The target was the catalytic subunit of a bacterial molybdopterin synthase, an enzyme that helps build the molybdenum cofactor. Its site for the binder combined helix, strand and loop, with a patch of aromatic and nonpolar side chains bordered by charged ones.

Target sequence: MIEIQVTTEKIPPLQNDDSHTADGAELIFHGRVREEEDGKKLSGIFYEHYEEMAENELQKLAEKTVQKFPISGLSCVHRVGFVQNGEASLRVVIWSKHRAESLEAMAWFISELKTHVPIWKKAVLMRD

Starting minibinder, 63 residues: MKLEDAKNMNKEELIKASKEAMKKAIALKGKNPEEGLYYFQLAGQIIKKYGLEEERDDIFSRN

Backbone model:
């Protein structure tokens, strides 16, 4: 099961999903906008992307992740546009029978996302 | 430029090459998106291969 989305909308609150009865691990990662980077205060981050190509590359990466690691599924939502400090810009959920598979897959997936998926950020500094 | 062209570069040269690749990727947006994707991914590959993760945000910054 693979579900991916690139959206301008706020990531909704996480809800319980009791349907994964064959999986003993559900690993959730949120990438969040910090209020400060490199000693500078931020109001947020503006995410730019290559429309359509970002979703296409994210889908391909998710497919490679499921092929490479023995996981049952992967869900990924990445925001684009302005993301206020404190808010999540990224949610990744991975399900697997045991925790080791999800931990390994998550680390690999996020590293590859930063390398191959054409979404990039510009810090938006707090005005004085 | 290709990834193998970076093999003899020092850290400052690697950062500069990554920034130029990202600049090309941005300039190609809306013009030649497939070539733009190549340069975006080239910058990402240099960062990963040569351990420039701490510099990544600066490399991708337009500020």
């Amino acid at each position: 099961m693979i579900e991916i989305q690139v959206t301008t909308e706020k990531i909704p609150p996480l809800q319980n999903d009791d349907s994964h009865t064959a999986d003993g691990a559900e690993l959730i990662f949120h990438g969040r906008v910090r209020e400060e980077e490199d000693g500078k205060k931020l109001s947020g981050i503006f995410y730019e992307h290559y429309e359509e190509m970002a979703e296409n590359e994210l889908q391909k990466l998710a497919e490679k992740t499921v092929q490479k690691f023995p996981i049952s599924g992967l869900s990924c939502v990445h925001r684009v546009g302005f993301v206020q400090n404190g808010e999540a810009s990224l949610r990744v959920v991975i399900w697997s029978k045991h925790r080791a598979e999800s931990l390994e897959a998550m680390a690999w997936f996020i590293s590859e996302l930063k390398t191959h998926v054409p979404i990039w950020k510009k810090a938006v500094l707090m005005r004085d | 430029m290709k990834l193998e062209d970076a093999k003899n570069m020092n850290k400052e040269e690697l950062i500069k090459a990554s920034k130029e690749a990202m600049k090309k990727a941005i300039a190609l947006k809306g013009k030649n998106p497939e070539e733009g994707l190549y340069y975006f991914q080239l910058a990402g590959q240099i960062i990963k291969k040569y351990g420039l993760e701490e510099e990544r945000d600066d490399i991708f910054s337009r500020n």

At the outset, the binder's third helix laid L37 and F40 across the target's M53, V117, P118 and W120, while its tail reached the target's E48 and K121. All structures and effects on binding described here were computed, not measured. Each round made one or more swaps in the parent sequence, meaning the best design up to that point.

Round 1 changed the binder's Q to N at position 41, in the third helix, and R to Q at position 56, in the fourth. Q41 had hydrogen-bonded to the target's E57 and H116 backbone, and R56 to its K114 backbone. The modelled interaction got weaker. Both replacements only grazed the target, probably too short to make those bonds.

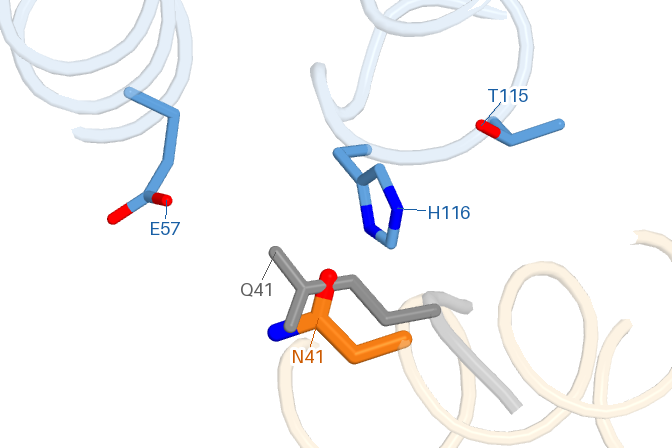
Q to N at position 41, with the old side chain gray, the new one orange, and target residues E57, T115 and H116 blue. The close-ups each come from a single predicted structure, whose polar contacts are dashed; the text follows the consensus of the predictions, so the two can differ.

Round 2 swapped F to D at position 40 and D to S at position 57. F40 had rested on the target's V117, P118 and W120, while the loop residue D57 formed a salt bridge with target K121. The modelled interaction became much weaker, and the binder could not be placed reliably. A charge facing a nonpolar patch was a plausible cause, though the second swap may have contributed.

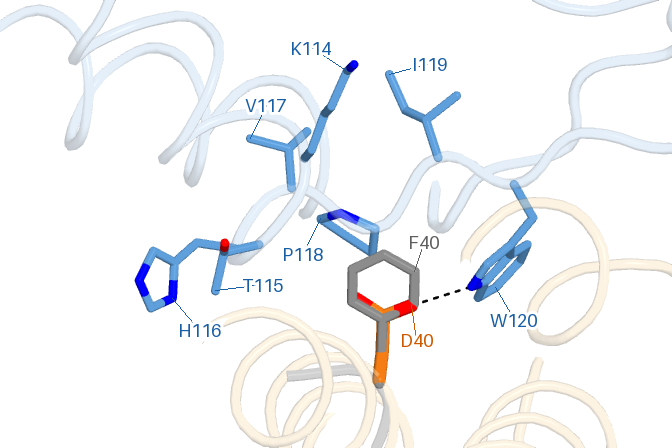
F to D at position 40, beside target V117, P118 and W120.

In round 3, the only swap was Q to V at position 41, the glutamine bonded to the target's E57 and H116. The modelled interaction weakened, leaving no dependable pose. Valine's side chain cannot form hydrogen bonds, which may have mattered in this parent sequence.

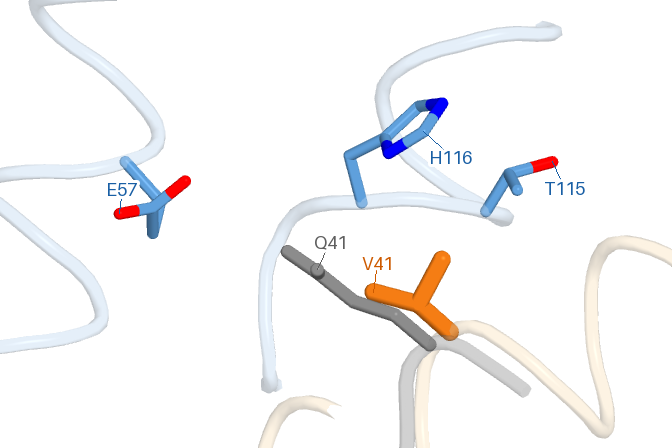
Q to V at position 41, near target E57, T115 and H116.

Round 4 tried L to Y at position 37, where leucine lay against the target's M53, E57 and P118. The result was a weaker modelled interaction and an uncertain placement. Tyrosine's long aromatic side chain was perhaps too bulky for that space.

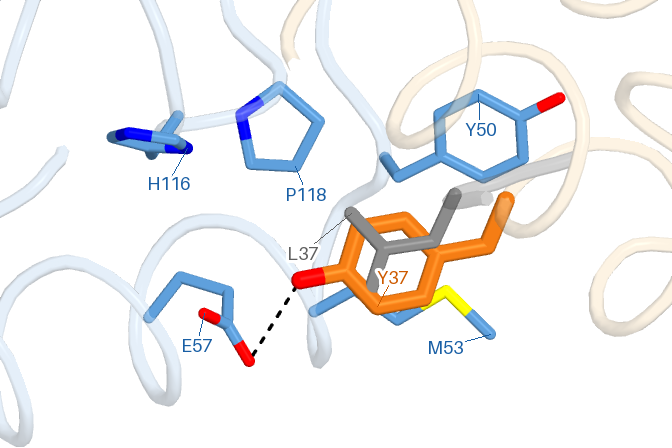
L to Y at position 37, among target M53, E57 and P118.

Round 5 combined P to Q at position 33, early in the third helix, with R to A at position 62, in the tail. P33 had touched the target's Y50 and M53, and R62 had paired with its E48. The modelled interaction got stronger, and this became the parent sequence. Q33 kept the proline's contacts, A62 made a backbone hydrogen bond with target K121, and F40 gained target H116, although R56 lost its hydrogen bond. A small residue may have let the tail settle closer, but neither swap was tested alone.

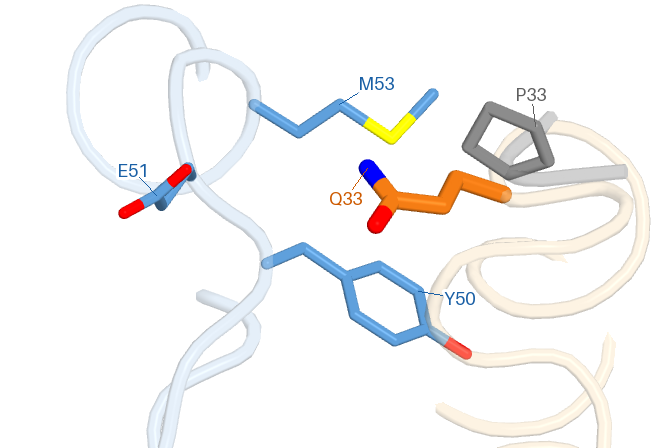
P to Q at position 33, next to target Y50, E51 and M53.

Round 6 changed R to H at position 56, where arginine pressed against the target's K114, another positive charge. This strengthened the modelled interaction, and H56 was carried forward. The histidine made no lasting contact, and the binder shifted, releasing D57 and A62 from target K121. Relief of charge repulsion was one possible reason. Glutamine had also removed that charge in round 1, but its companion swap could have masked any benefit.

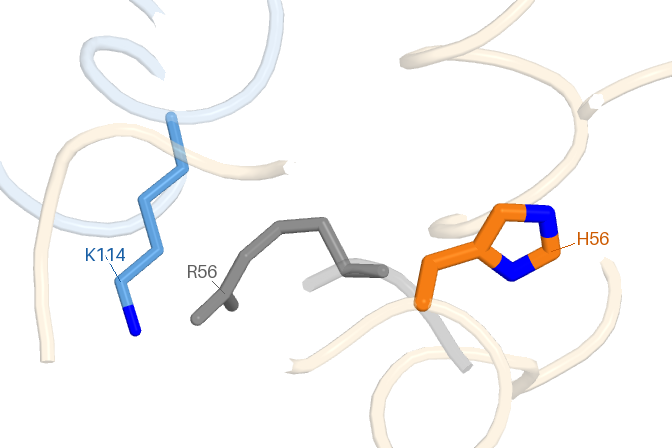
R to H at position 56, with target K114.

Round 7 paired A to L at position 25, in the second helix, with F to E at position 60, in the tail's short strand. The A25 backbone had hydrogen-bonded to target Y50, while F60 by then only brushed target K114 and K121. The modelled interaction was far weaker, with no trustworthy pose. Leucine may have crowded the target's tyrosine, though the new charge could also have been responsible.

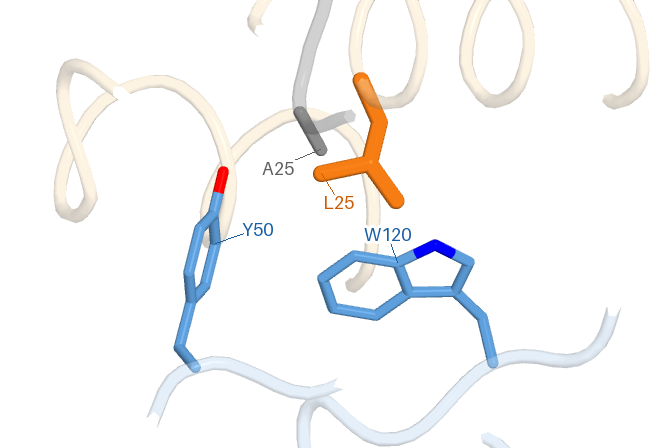
A to L at position 25, beside target Y50 and W120.

Round 8 made two swaps, K to V at position 29 and F to M at position 40. From its loop, K29 had formed a salt bridge with target E48 and lain along Y50 and W120, while F40 covered the target from H116 to W120. The modelled interaction weakened sharply, and no clear pose emerged. Losing either the charge pair or the broad aromatic ring could have explained it.

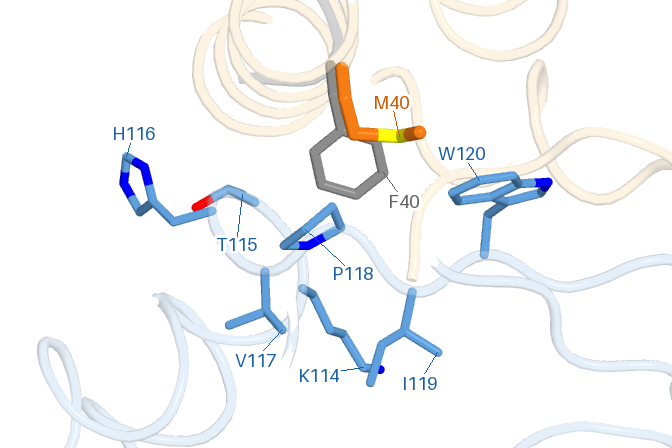
F to M at position 40, against the target stretch from K114 to W120.

Round 9 swapped G to F at position 36, D to N at position 57 and D to L at position 58. All had made only glancing contacts, G36 with target Y50 and the aspartates with target R34, E37 and K121. A much weaker modelled interaction followed, without a reliable pose. Those light contacts did not explain it, though phenylalanine may not have fitted in glycine's space.

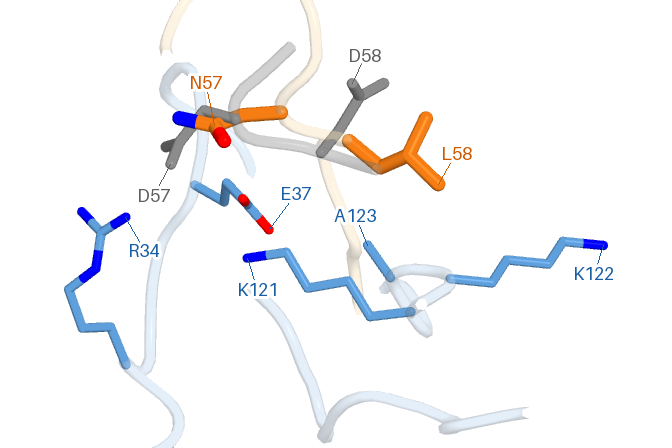
D to L at position 58 and D to N at position 57, overlaid on the earlier pose near target R34, E37 and K121.

Round 10 tested S to Q at position 61, where serine touched the target's Y47 and I119 and hydrogen-bonded to the latter's backbone. The modelled interaction was essentially unchanged, so the parent sequence stayed. Glutamine found no stable partner, suggesting that the serine's contacts were dispensable.

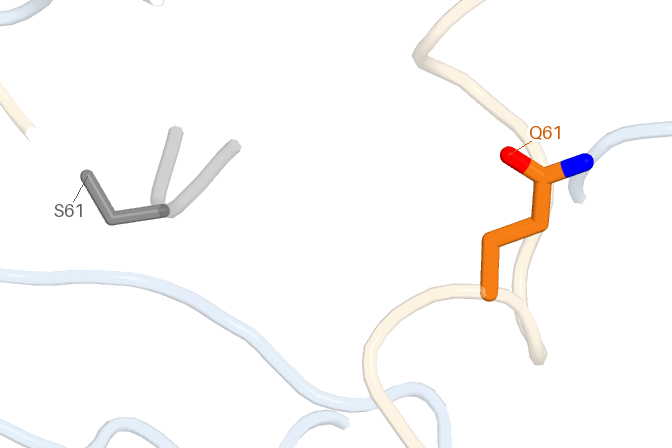
S to Q at position 61, with the old binder overlaid on the new pose and no target residue near enough to draw.

Round 11 brought together Q to V at position 41, G to N at position 44 and F to M at position 60. Q41 had bonded to the target's H116 backbone, G44 had skimmed its T115, and F60 its K114 and K121. The modelled interaction grew stronger, and all three entered the parent sequence. V41 rested on target H116, N44 on T115, and M60 on K121, with which it shared a backbone hydrogen bond. The binder's K48 and S61 also gained hydrogen bonds, to target S111 and the K114 backbone respectively. Since V41 alone had been unfavorable in round 3, its effect probably depended on its companions or on the intervening swaps.

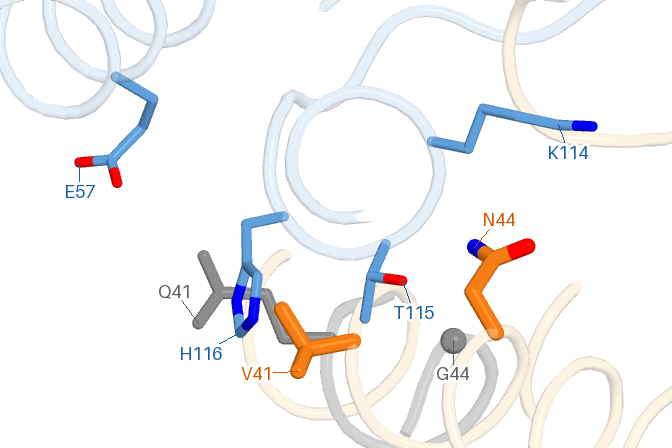
Q to V at position 41 and G to N at position 44, near target E57, T115 and H116.

Round 12 tried L to H at position 37, which still lay on the target's M53, E57 and P118. The modelled interaction held about level, and leucine was retained. Histidine kept those contacts and bonded to the target's H116 backbone, while Q33 lost touch with target M53. Gains and losses may have cancelled, with this smaller ring fitting more easily than tyrosine.

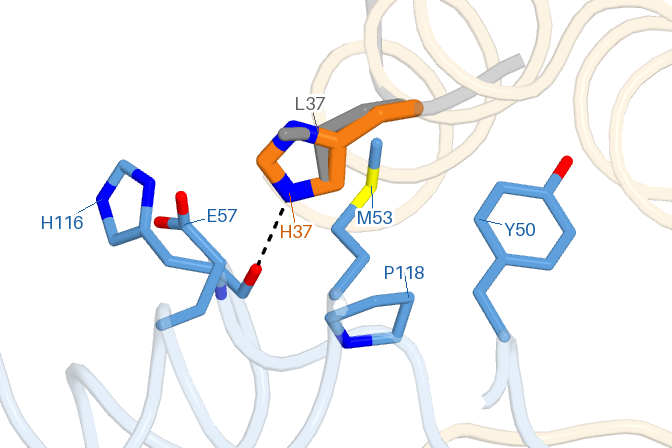
L to H at position 37, among target M53, E57, H116 and P118.

Round 13 changed A to L at position 25, L to V at position 37 and K to S at position 48. A25 had bonded to target Y50, L37 had covered the area around target M53, and K48 had held target S111 by a hydrogen bond and E112 by a salt bridge. The modelled interaction came out far weaker, with the placement unresolved. Crowding at 25 or lost reach at 37 and 48 could each have contributed.

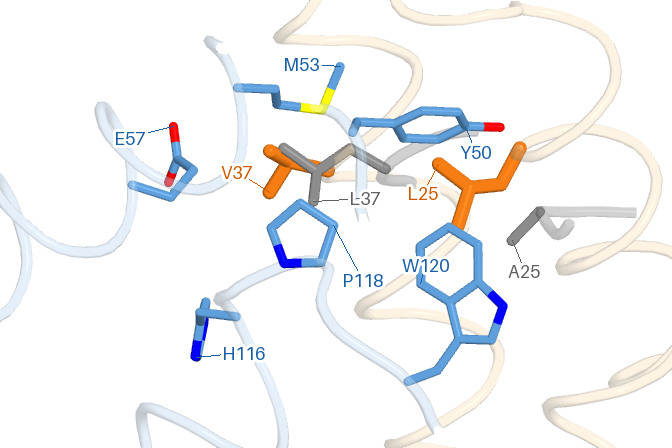
L to V at position 37 and A to L at position 25, with target Y50, M53, P118 and W120.

Round 14 swapped Q to I at position 33, V to Q at position 41 and D to Q at position 57. Q33 had touched target Y50 and M53, V41 had touched target H116, and D57 sat near the target's acidic E37 and D38. The modelled interaction got much weaker. Yet I33 kept the same partners, Q41 recovered its original hydrogen bonds, and Q57 removed a repulsion, so the contacts did not account for the loss.

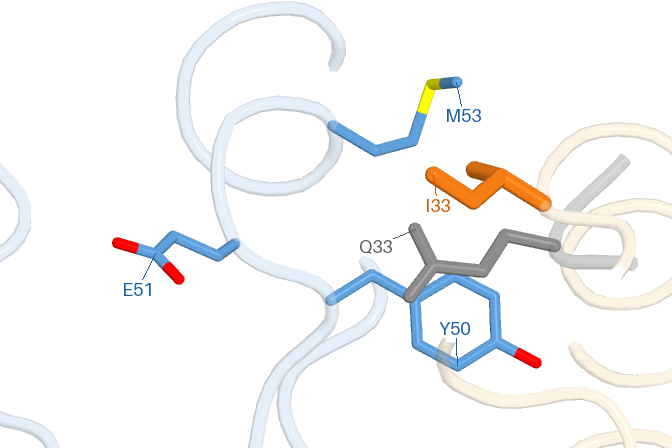
Q to I at position 33, next to target Y50, E51 and M53.

Round 15 repeated S to Q at position 61, with the serine now bonded to the target's K114 backbone. Little changed in the modelled interaction, and the swap was not kept. Q61 merely brushed target W120 and K121, and A62 let go of target H78 and I119. The tail seemed to tolerate more than one arrangement.

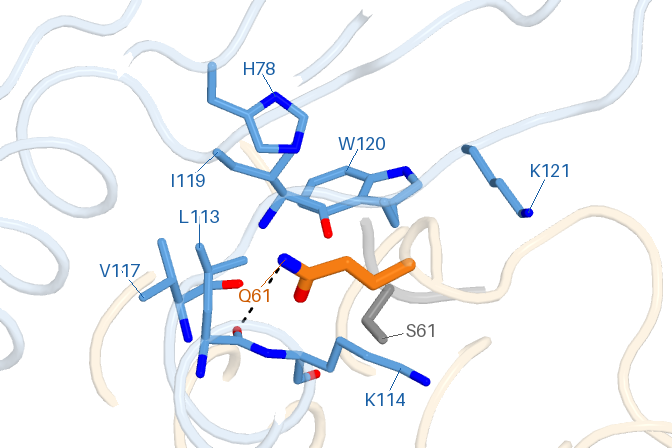
S to Q at position 61, near target K114, I119, W120 and K121.

Round 16 made a single swap, V to L at position 41, against the target's H116. The modelled interaction weakened greatly. Leucine still touched that histidine, but L37 lost target E57 and F40 lost target I119. The larger branched side chain may have nudged the helix out of its seat.

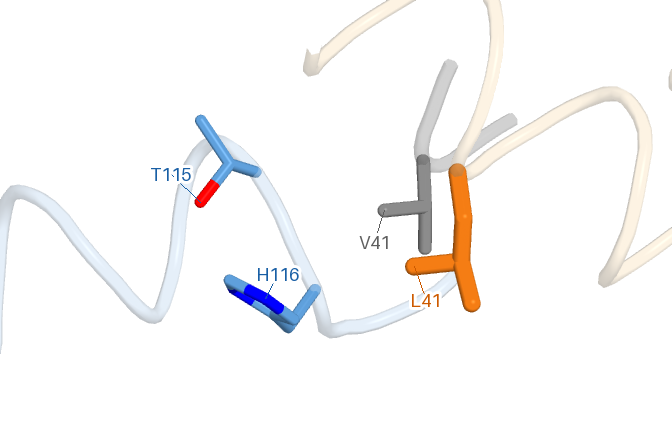
V to L at position 41, beside target T115 and H116.

Round 17 combined K to M at position 29, Q to L at position 45 and A to I at position 62. K29 had paired with target E48, Q45 had grazed target T115 and H116, and A62 had nestled against target H78 and I119, bonding to the latter's backbone. The modelled interaction was weaker. L45 settled on target T115, but M29 lacked the salt bridge, I62 had no steady partner, and M60 and S61 lost their hydrogen bonds. Those losses probably outweighed the added packing.

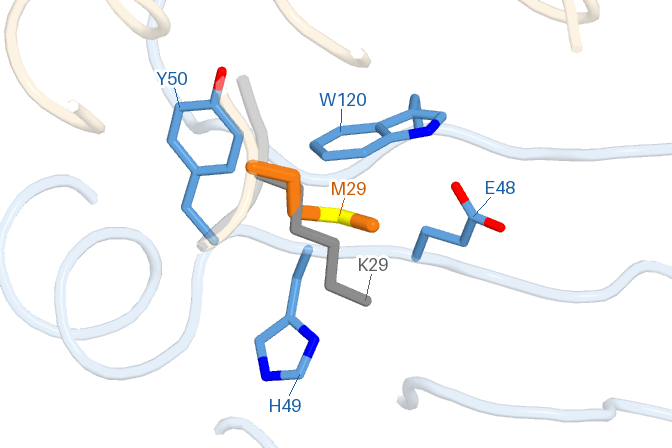
K to M at position 29, with target E48, Y50 and W120.

Round 18 swapped L to R at position 37 and A to I at position 62. The leucine had touched target M53, E57 and P118, and the alanine target H78 and I119. Again the modelled interaction weakened. R37 gained a salt bridge to target E57 and a bond to the H116 backbone but left P118, while I62 traded target I119 for L113 and K114. The new contacts apparently did not repay the old ones.

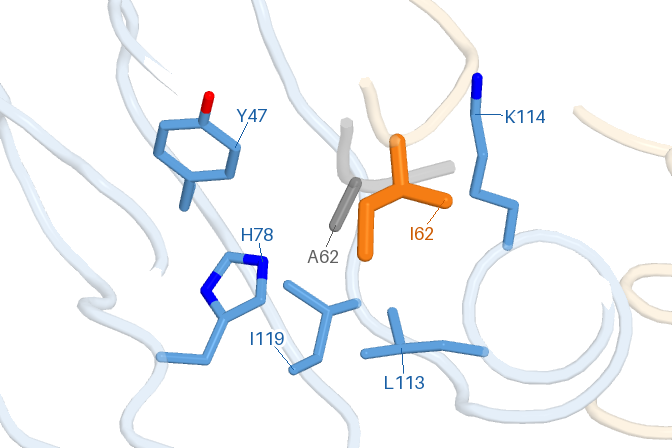
A to I at position 62, among target H78, L113, K114 and I119.

The best design was therefore the parent sequence from round 11, with a modelled interaction far stronger than the starting one. It carried Q33, V41, N44, H56, M60 and A62.

Final sequence: MKLEDAKNMNKEELIKASKEAMKKAIALKGKNQEEGLYYFVLANQIIKKYGLEEEHDDIMSAN

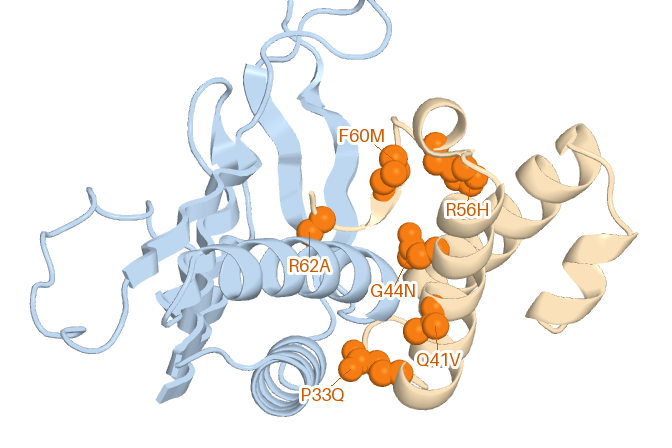
The final complex, with the target pale blue, the binder pale orange and side chains that differ from the start shown as orange spheres.

Against this target, the predictions favored a nonpolar center, with the binder's F40 over target V117 to W120 and a medium-sized residue at 37, leucine or histidine, on target M53 and P118. Around it, they favored a small A25 beside target Y50 and lysines at 29 and 48 facing target E48 and E112, although these three and F40 were only ever changed alongside other positions. Compact V41 suited target H116 in the company of N44 and M60, and the favored tail made backbone hydrogen bonds to target I119 and K121, with alanine at 62 and some freedom at 61. The predictions argued against arginine at 56 beside target K114, tyrosine at 37 and leucine at 41, and they did not reliably reward an extra hydrogen bond or salt bridge gained at the cost of existing packing.